# Shaping a nanobody against the sporulation protein YqfC

The target, YqfC from Blautia or possibly one domain of it: MEKRLNWKDNLVKAAGIPEDLAYGQPVVTVTGHRRAVIQNYRGILLYTSEKLVLRTSHGIVTVCGKDLQILSYCGDEMEITGWIGDIHLG

The starting nanobody: QVQLQESGGGLVQAGGSLRLSCAASGRTSSLLRMGWFRQAPGKEREFVAAVFWGGGNTYNADSVKGRFTISRDNAKNTVSLQMNSLKPEDTAVYYCAADRLGTRGDEGPDYWGQGTQVTVSS

At the site, a target loop carrying Trp7 lies beside strands bearing Tyr41, Ile44, Tyr47, Ile70 and Tyr73. The starting binder surrounds Trp7 with framework and CDR residues, while CDR2 and CDR3 also reach onto the strands. Numbering is sequential along each chain and follows no antibody scheme.

Every structure and outcome here is predicted, and none is measured. Each candidate is made from the parent sequence, meaning the best design so far, and compared with it.

## Ala50→Pro

Q: What happens when proline replaces Ala50 in the binder's CDR2?

A: The candidate is inferior by the score. Ala50 rests against target Trp7, whereas the proline version cannot be placed reliably on the target. Proline lacks a backbone NH and may distort this stretch.

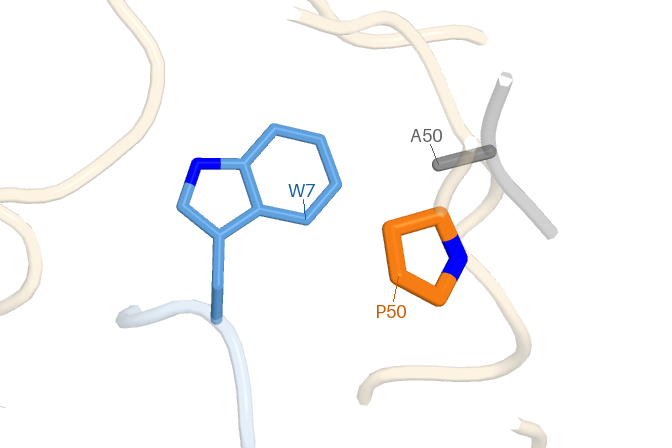
Ala50→Pro beside target Trp7, with the old side chain gray, the new one orange and the target blue. Only one of the repeated predictions is pictured each time, with dashes for its possible hydrogen bonds; the description keeps to bonds found in a majority of the models.

## Asp99→Ser

Q: How does serine compare with aspartate at CDR3 position 99?

A: By the score, serine is inferior. Asp99 both touches target Trp7 and hydrogen-bonds to it, and no trustworthy complex emerges with serine. The shorter, neutral side chain may be a poorer partner for the indole NH.

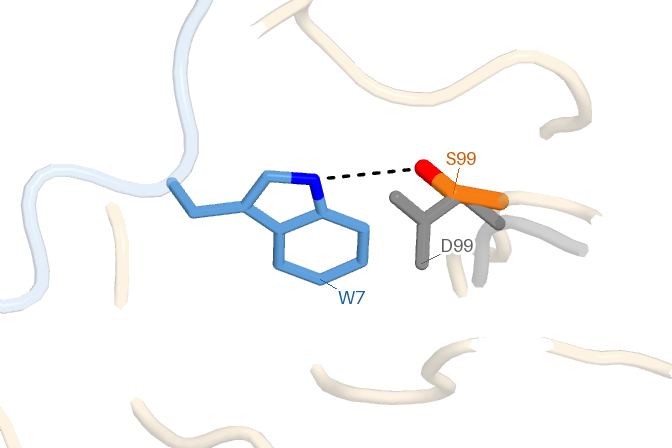
Asp99→Ser with target Trp7.

## Ala97→Met

Q: Suppose Ala97, at the base of CDR3, grows into methionine?

A: This is inferior by the score, and alanine stays. Ala97 only grazes target Trp7, and with methionine the binder's placement becomes uncertain. Perhaps there is too little room for a long side chain.

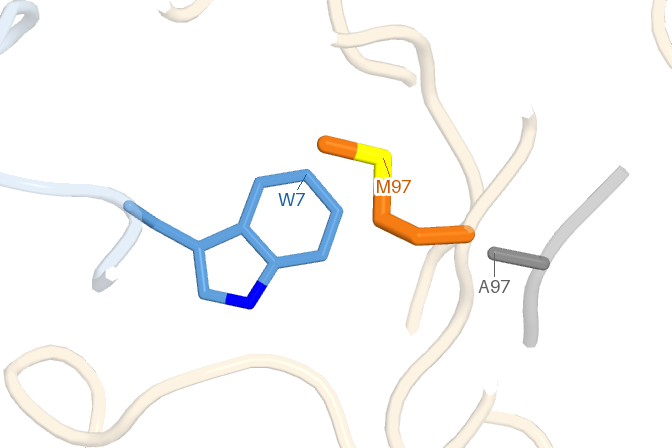
Ala97→Met near target Trp7.

## Gly105→Leu

Q: What follows from giving CDR3 a leucine in place of Gly105?

A: The candidate is superior by the score and becomes the parent sequence. Glycine merely brushes target Trp7 and Tyr73. Leucine nestles among target Tyr41, Ile44, Ile70, Tyr73 and Met78, and filling this hydrophobic patch probably explains the gain. Its backbone hydrogen-bonds to Tyr41, a bond that binder Arg104 gives up, while binder Tyr59 gains one to Tyr73.

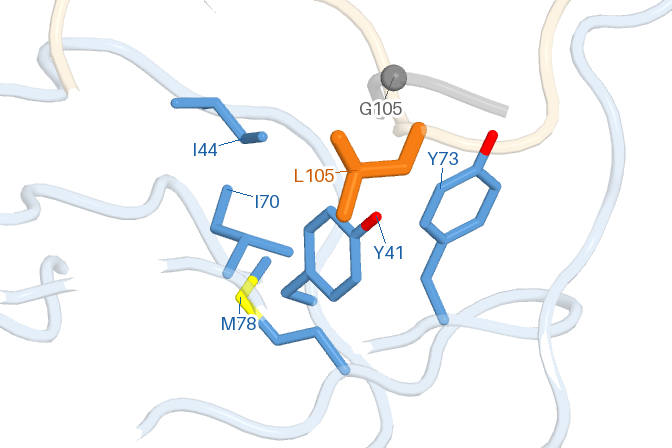
Gly105→Leu with target Tyr41, Ile44, Ile70, Tyr73 and Met78.

## Arg33→Phe

Q: In CDR1, how does phenylalanine fare in place of Arg33?

A: It is far inferior by the score, with no dependable model of the complex. In the parent sequence, Arg33 lies against target Trp7 and hydrogen-bonds to target Tyr73. A phenyl ring could supply packing but has no hydrogen-bond donor, which may be the difficulty.

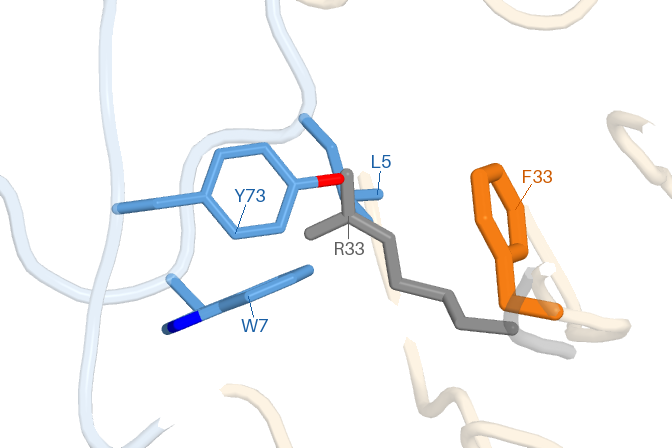
Arg33→Phe with target Leu5, Trp7 and Tyr73.

## Arg33→Ser and Gly55→Asp

Q: What if Arg33 becomes serine while Gly55, in CDR2, becomes aspartate?

A: The score rates the pair far inferior, and the binder finds no convincing position. Serine is probably too short for arginine's contacts with target Trp7 and Tyr73. Aspartate adds charge where glycine skims target Tyr47, Thr48, Ser49, Leu68 and Gln69. Either replacement, or both, could be responsible.

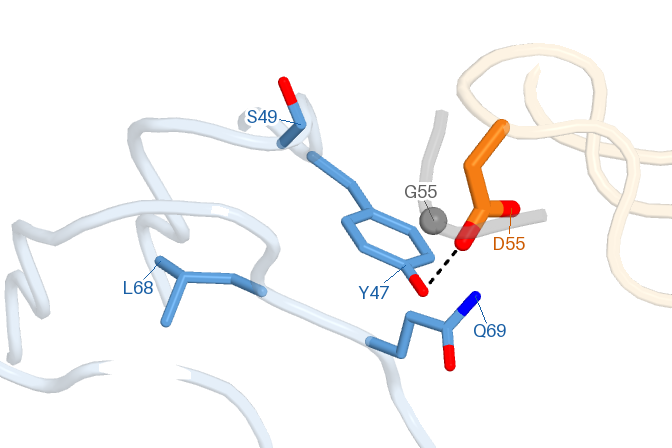
Gly55→Asp with target Tyr47, Ser49, Leu68 and Gln69.

## Leu105→Val

Q: Back in CDR3, how does valine compare with Leu105?

A: Valine is inferior by the score. It touches target Tyr41, Arg42 and Tyr73 and forms a backbone hydrogen bond with Arg42, but loses leucine's contacts with Ile44, Ile70 and Met78. It seems too short to span the patch.

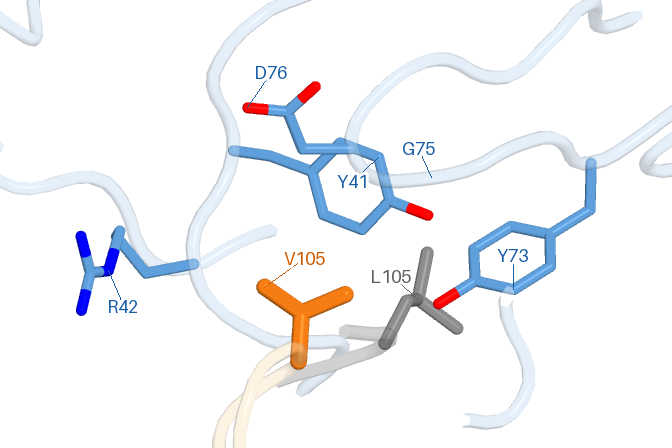
Leu105→Val with target Tyr41, Arg42 and Tyr73, the old binder laid onto the new pose.

## Asp110→Trp

Q: What does a bulky tryptophan do in place of CDR3 Asp110?

A: The candidate is about level by the score, so the parent sequence keeps aspartate. Neither residue holds a lasting contact with the target, which may be why so large a chemical change matters so little.

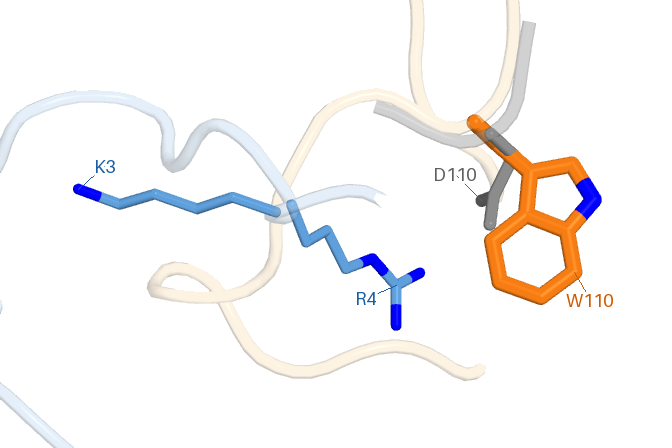
Asp110→Trp with target Lys3 and Arg4.

## Leu105→Ile

Q: And if the binder's Leu105 becomes its isomer, isoleucine?

A: The result is inferior by the score. Isoleucine keeps the backbone hydrogen bond to target Tyr41 and most of the packing, but no longer meets target Met78. Like valine, it branches next to the backbone, which suggests that shape matters here as well as hydrophobicity.

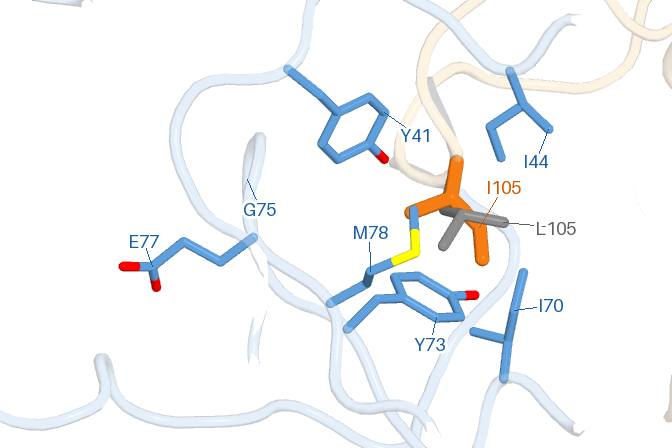
Leu105→Ile with target Tyr41, Ile44, Ile70, Tyr73 and Met78.

## Thr103→Arg

Q: What comes of exchanging CDR3 Thr103 for arginine?

A: Arginine is superior by the score and is carried forward. Both residues make a backbone-to-backbone hydrogen bond with target Ile44. Arginine also comes near target Arg4, a like charge that would ordinarily repel it, so the contacts do not explain the gain.

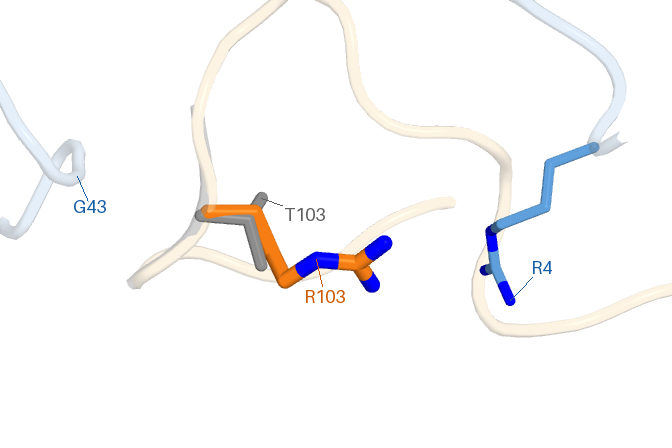
Thr103→Arg with target Arg4 and Gly43.

## Asp99→Pro and Arg103→Thr

Q: How does CDR3 respond when Asp99 becomes proline and Arg103 returns to threonine?

A: This candidate is far inferior by the score and yields no reliable complex. Proline cannot offer aspartate's hydrogen bond to target Trp7 and may bend the loop. Threonine can pair backbones with target Ile44, as seen earlier, but restoring it undoes a gain, so proline cannot take all the blame.

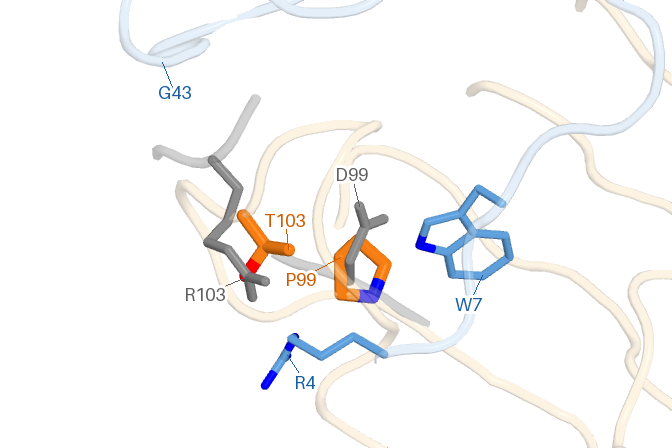
Arg103→Thr and Asp99→Pro with target Arg4, Trp7 and Gly43, the variant laid onto the earlier design's pose.

## Gly35→Leu

Q: What about leucine in place of Gly35, in CDR1?

A: By the score it is inferior. Glycine lightly touches target Trp7, while leucine makes no stable target contact and the binder shifts. CDR2 gains hydrogen bonds to target Tyr47 and Leu68, but binder Arg33 and Phe37 come away from Trp7, and Phe37 also from target Leu5. The added bulk plausibly crowds the pocket around Trp7.

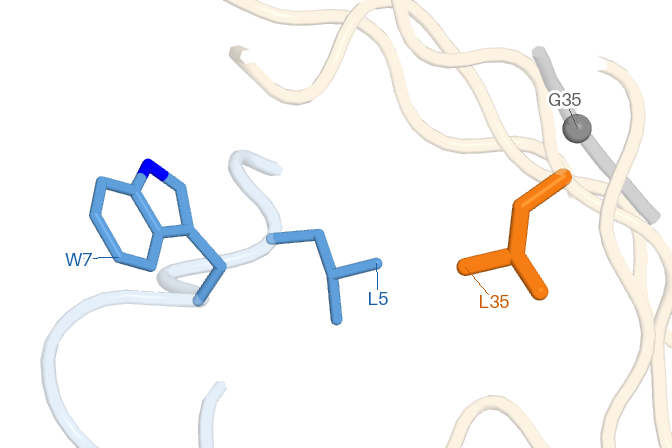
Gly35→Leu with target Leu5 and Trp7.

## Gly54→Tyr and Gly55→His

Q: What happens when CDR2 takes tyrosine at 54 and histidine at 55?

A: Together they are superior by the score, and both enter the parent sequence. Tyr54, like the glycine before it, hardly meets the target. His55 turns a glancing approach into packing against target Tyr47, Thr48 and Ser49. It hydrogen-bonds to Tyr47, pairs backbones with it, and bonds to the backbone of target Leu68.

Elsewhere, binder Asp106 gains contact with target Tyr73 and a hydrogen bond to the Gly75 backbone. Binder Phe52 leaves target Ile70, and binder Asn57 loses its bond to Tyr47 and its contact with Gln69. Histidine makes the more visible change, but the credit belongs to the pair.

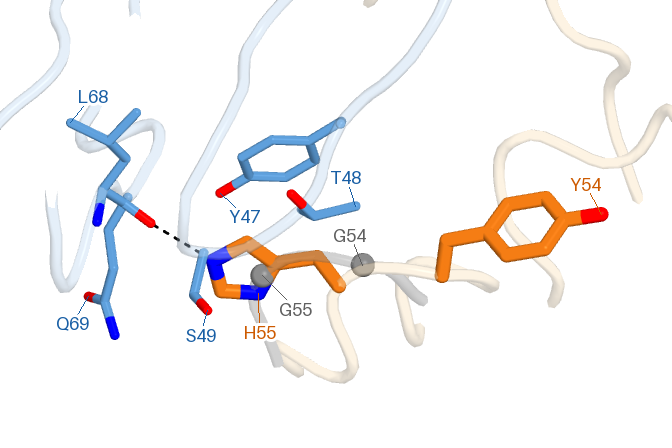
Gly54→Tyr and Gly55→His with target Tyr47, Thr48, Ser49, Leu68 and Gln69.

## Arg33→Val

Q: Where does valine in place of CDR1 Arg33 leave the design?

A: Far inferior by the score. Valine still touches target Trp7 but cannot hydrogen-bond to target Tyr73. Binder Tyr59 trades its own bond with Tyr73 for the target's Ile70 backbone, Leu105 loses target Met78, and Asp106 loses its bond to target Gly75. Arginine apparently helps organize the contacts around Tyr73, which also fits the phenylalanine and serine candidates.

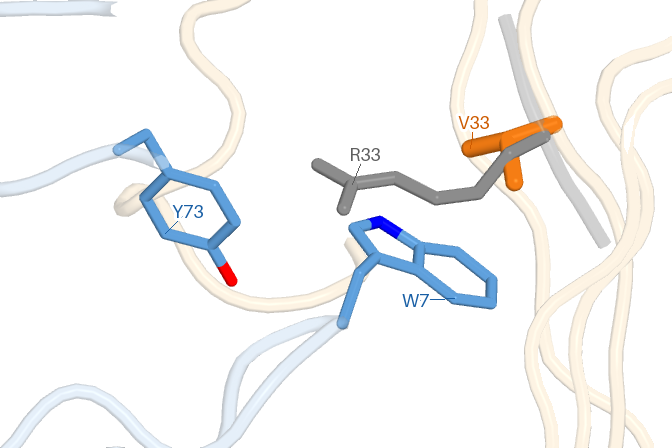
Arg33→Val with target Trp7 and Tyr73.

## Tyr54→Met

Q: What is the effect of turning CDR2 Tyr54 into methionine?

A: Methionine proves far inferior by the score, leaving the complex uncertain. Tyr54 only brushes target Tyr47 and Thr48, so direct contacts do not account for a loss this large.

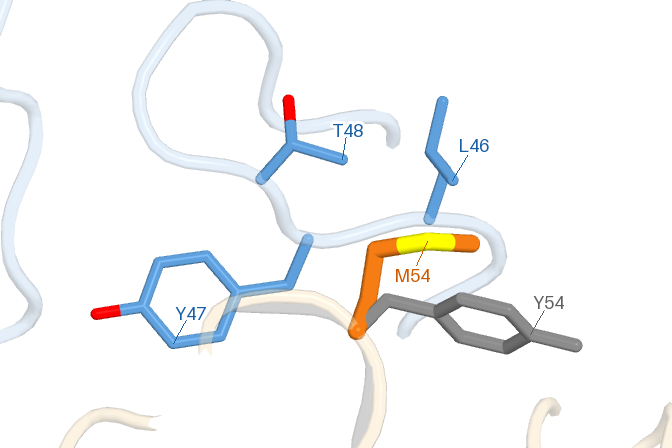
Tyr54→Met with target Leu46, Tyr47 and Thr48, the variant laid onto the earlier design's pose.

## Phe52→Lys

Q: Staying in CDR2, how does lysine do in place of Phe52?

A: The score marks it far inferior, and no credible placement results. Phe52 leans on target Tyr47. Lysine removes that aromatic surface and presumably puts a charge where it is costly to bury.

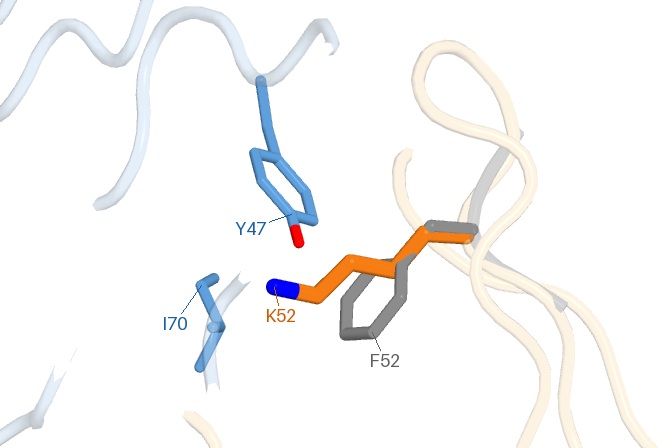
Phe52→Lys with target Tyr47 and Ile70, the variant laid onto the earlier design's pose.

## Leu105→Phe and Asp106→Ile

Q: What if CDR3 carries phenylalanine at 105 and isoleucine at 106?

A: The combination is far inferior by the score. Phenylalanine preserves leucine's contacts, but isoleucine loses aspartate's hydrogen bond to the target's Gly75 backbone and only skims target Asn6 and Tyr73. Binder Leu101 gains contact with target Ile44, while binder Arg33 and Tyr59 both lose their bonds to Tyr73. The lost polar contacts are a likely cause, though neither replacement is tested alone.

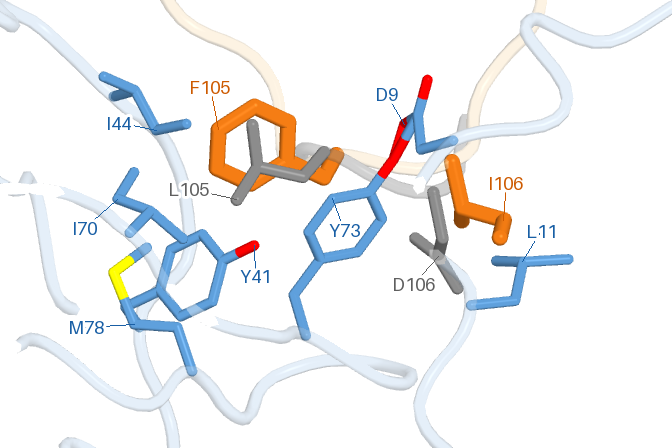
Leu105→Phe and Asp106→Ile with target Tyr41, Ile44, Ile70, Tyr73 and Met78.

## Asn57→Gln

Q: What does lengthening CDR2 Asn57 to glutamine do?

A: The candidate is superior by the score, and the replacement is kept. In the parent sequence, Asn57 scarcely reaches target Tyr47, Gln69 and Ile70. Glutamine hydrogen-bonds to Tyr47 and the Ile70 backbone, and binder Phe52 regains contact with Ile70. The extra methylene probably brings the amide within range.

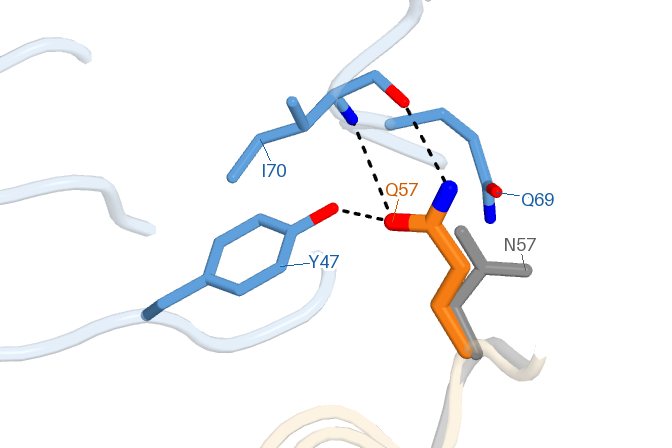
Asn57→Gln with target Tyr47, Gln69 and Ile70.

## The resulting design and what YqfC favors

The best design carries Gly54→Tyr, Gly55→His, Asn57→Gln, Thr103→Arg and Gly105→Leu. It is far superior to the start by the score, and its interface is predicted with confidence.

Its sequence: QVQLQESGGGLVQAGGSLRLSCAASGRTSSLLRMGWFRQAPGKEREFVAAVFWYHGQTYNADSVKGRFTISRDNAKNTVSLQMNSLKPEDTAVYYCAADRLGRRLDEGPDYWGQGTQVTVSS

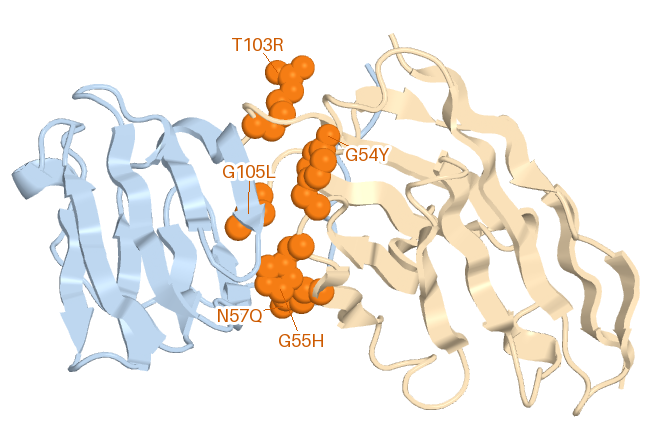
The whole final complex, with the target pale blue, the binder pale orange and side chains that differ from the start as orange spheres.

The predictions favor a snug pocket for target Trp7, lined by binder Arg33, Phe37, Phe47, Ala50, Ala97, Asp99 and Pro109. They prefer small residues at 35, 50 and 97, with aspartate at 99 for the hydrogen bond.

On the target's strands, they favor leucine at binder position 105, reaching Ile44, Ile70, Tyr73 and Met78, while binder Gly102 and Arg103 pair their backbones with Ile44. Polar partners surround that patch: binder Arg33 and Tyr59 for target Tyr73, and binder Asp106 for target Gly75. Around target Tyr47, the preferred CDR2 has an aromatic Phe52, the Tyr54 and His55 pair, and the longer amide of Gln57. Contacts do not explain the preference for the Tyr54 and Arg103 side chains.

The predictions argue against bulk or proline in the Trp7 pocket, valine or isoleucine at 105, lysine at 52, methionine at 54, and replacements that strip the hydrogen bonds from target Tyr73.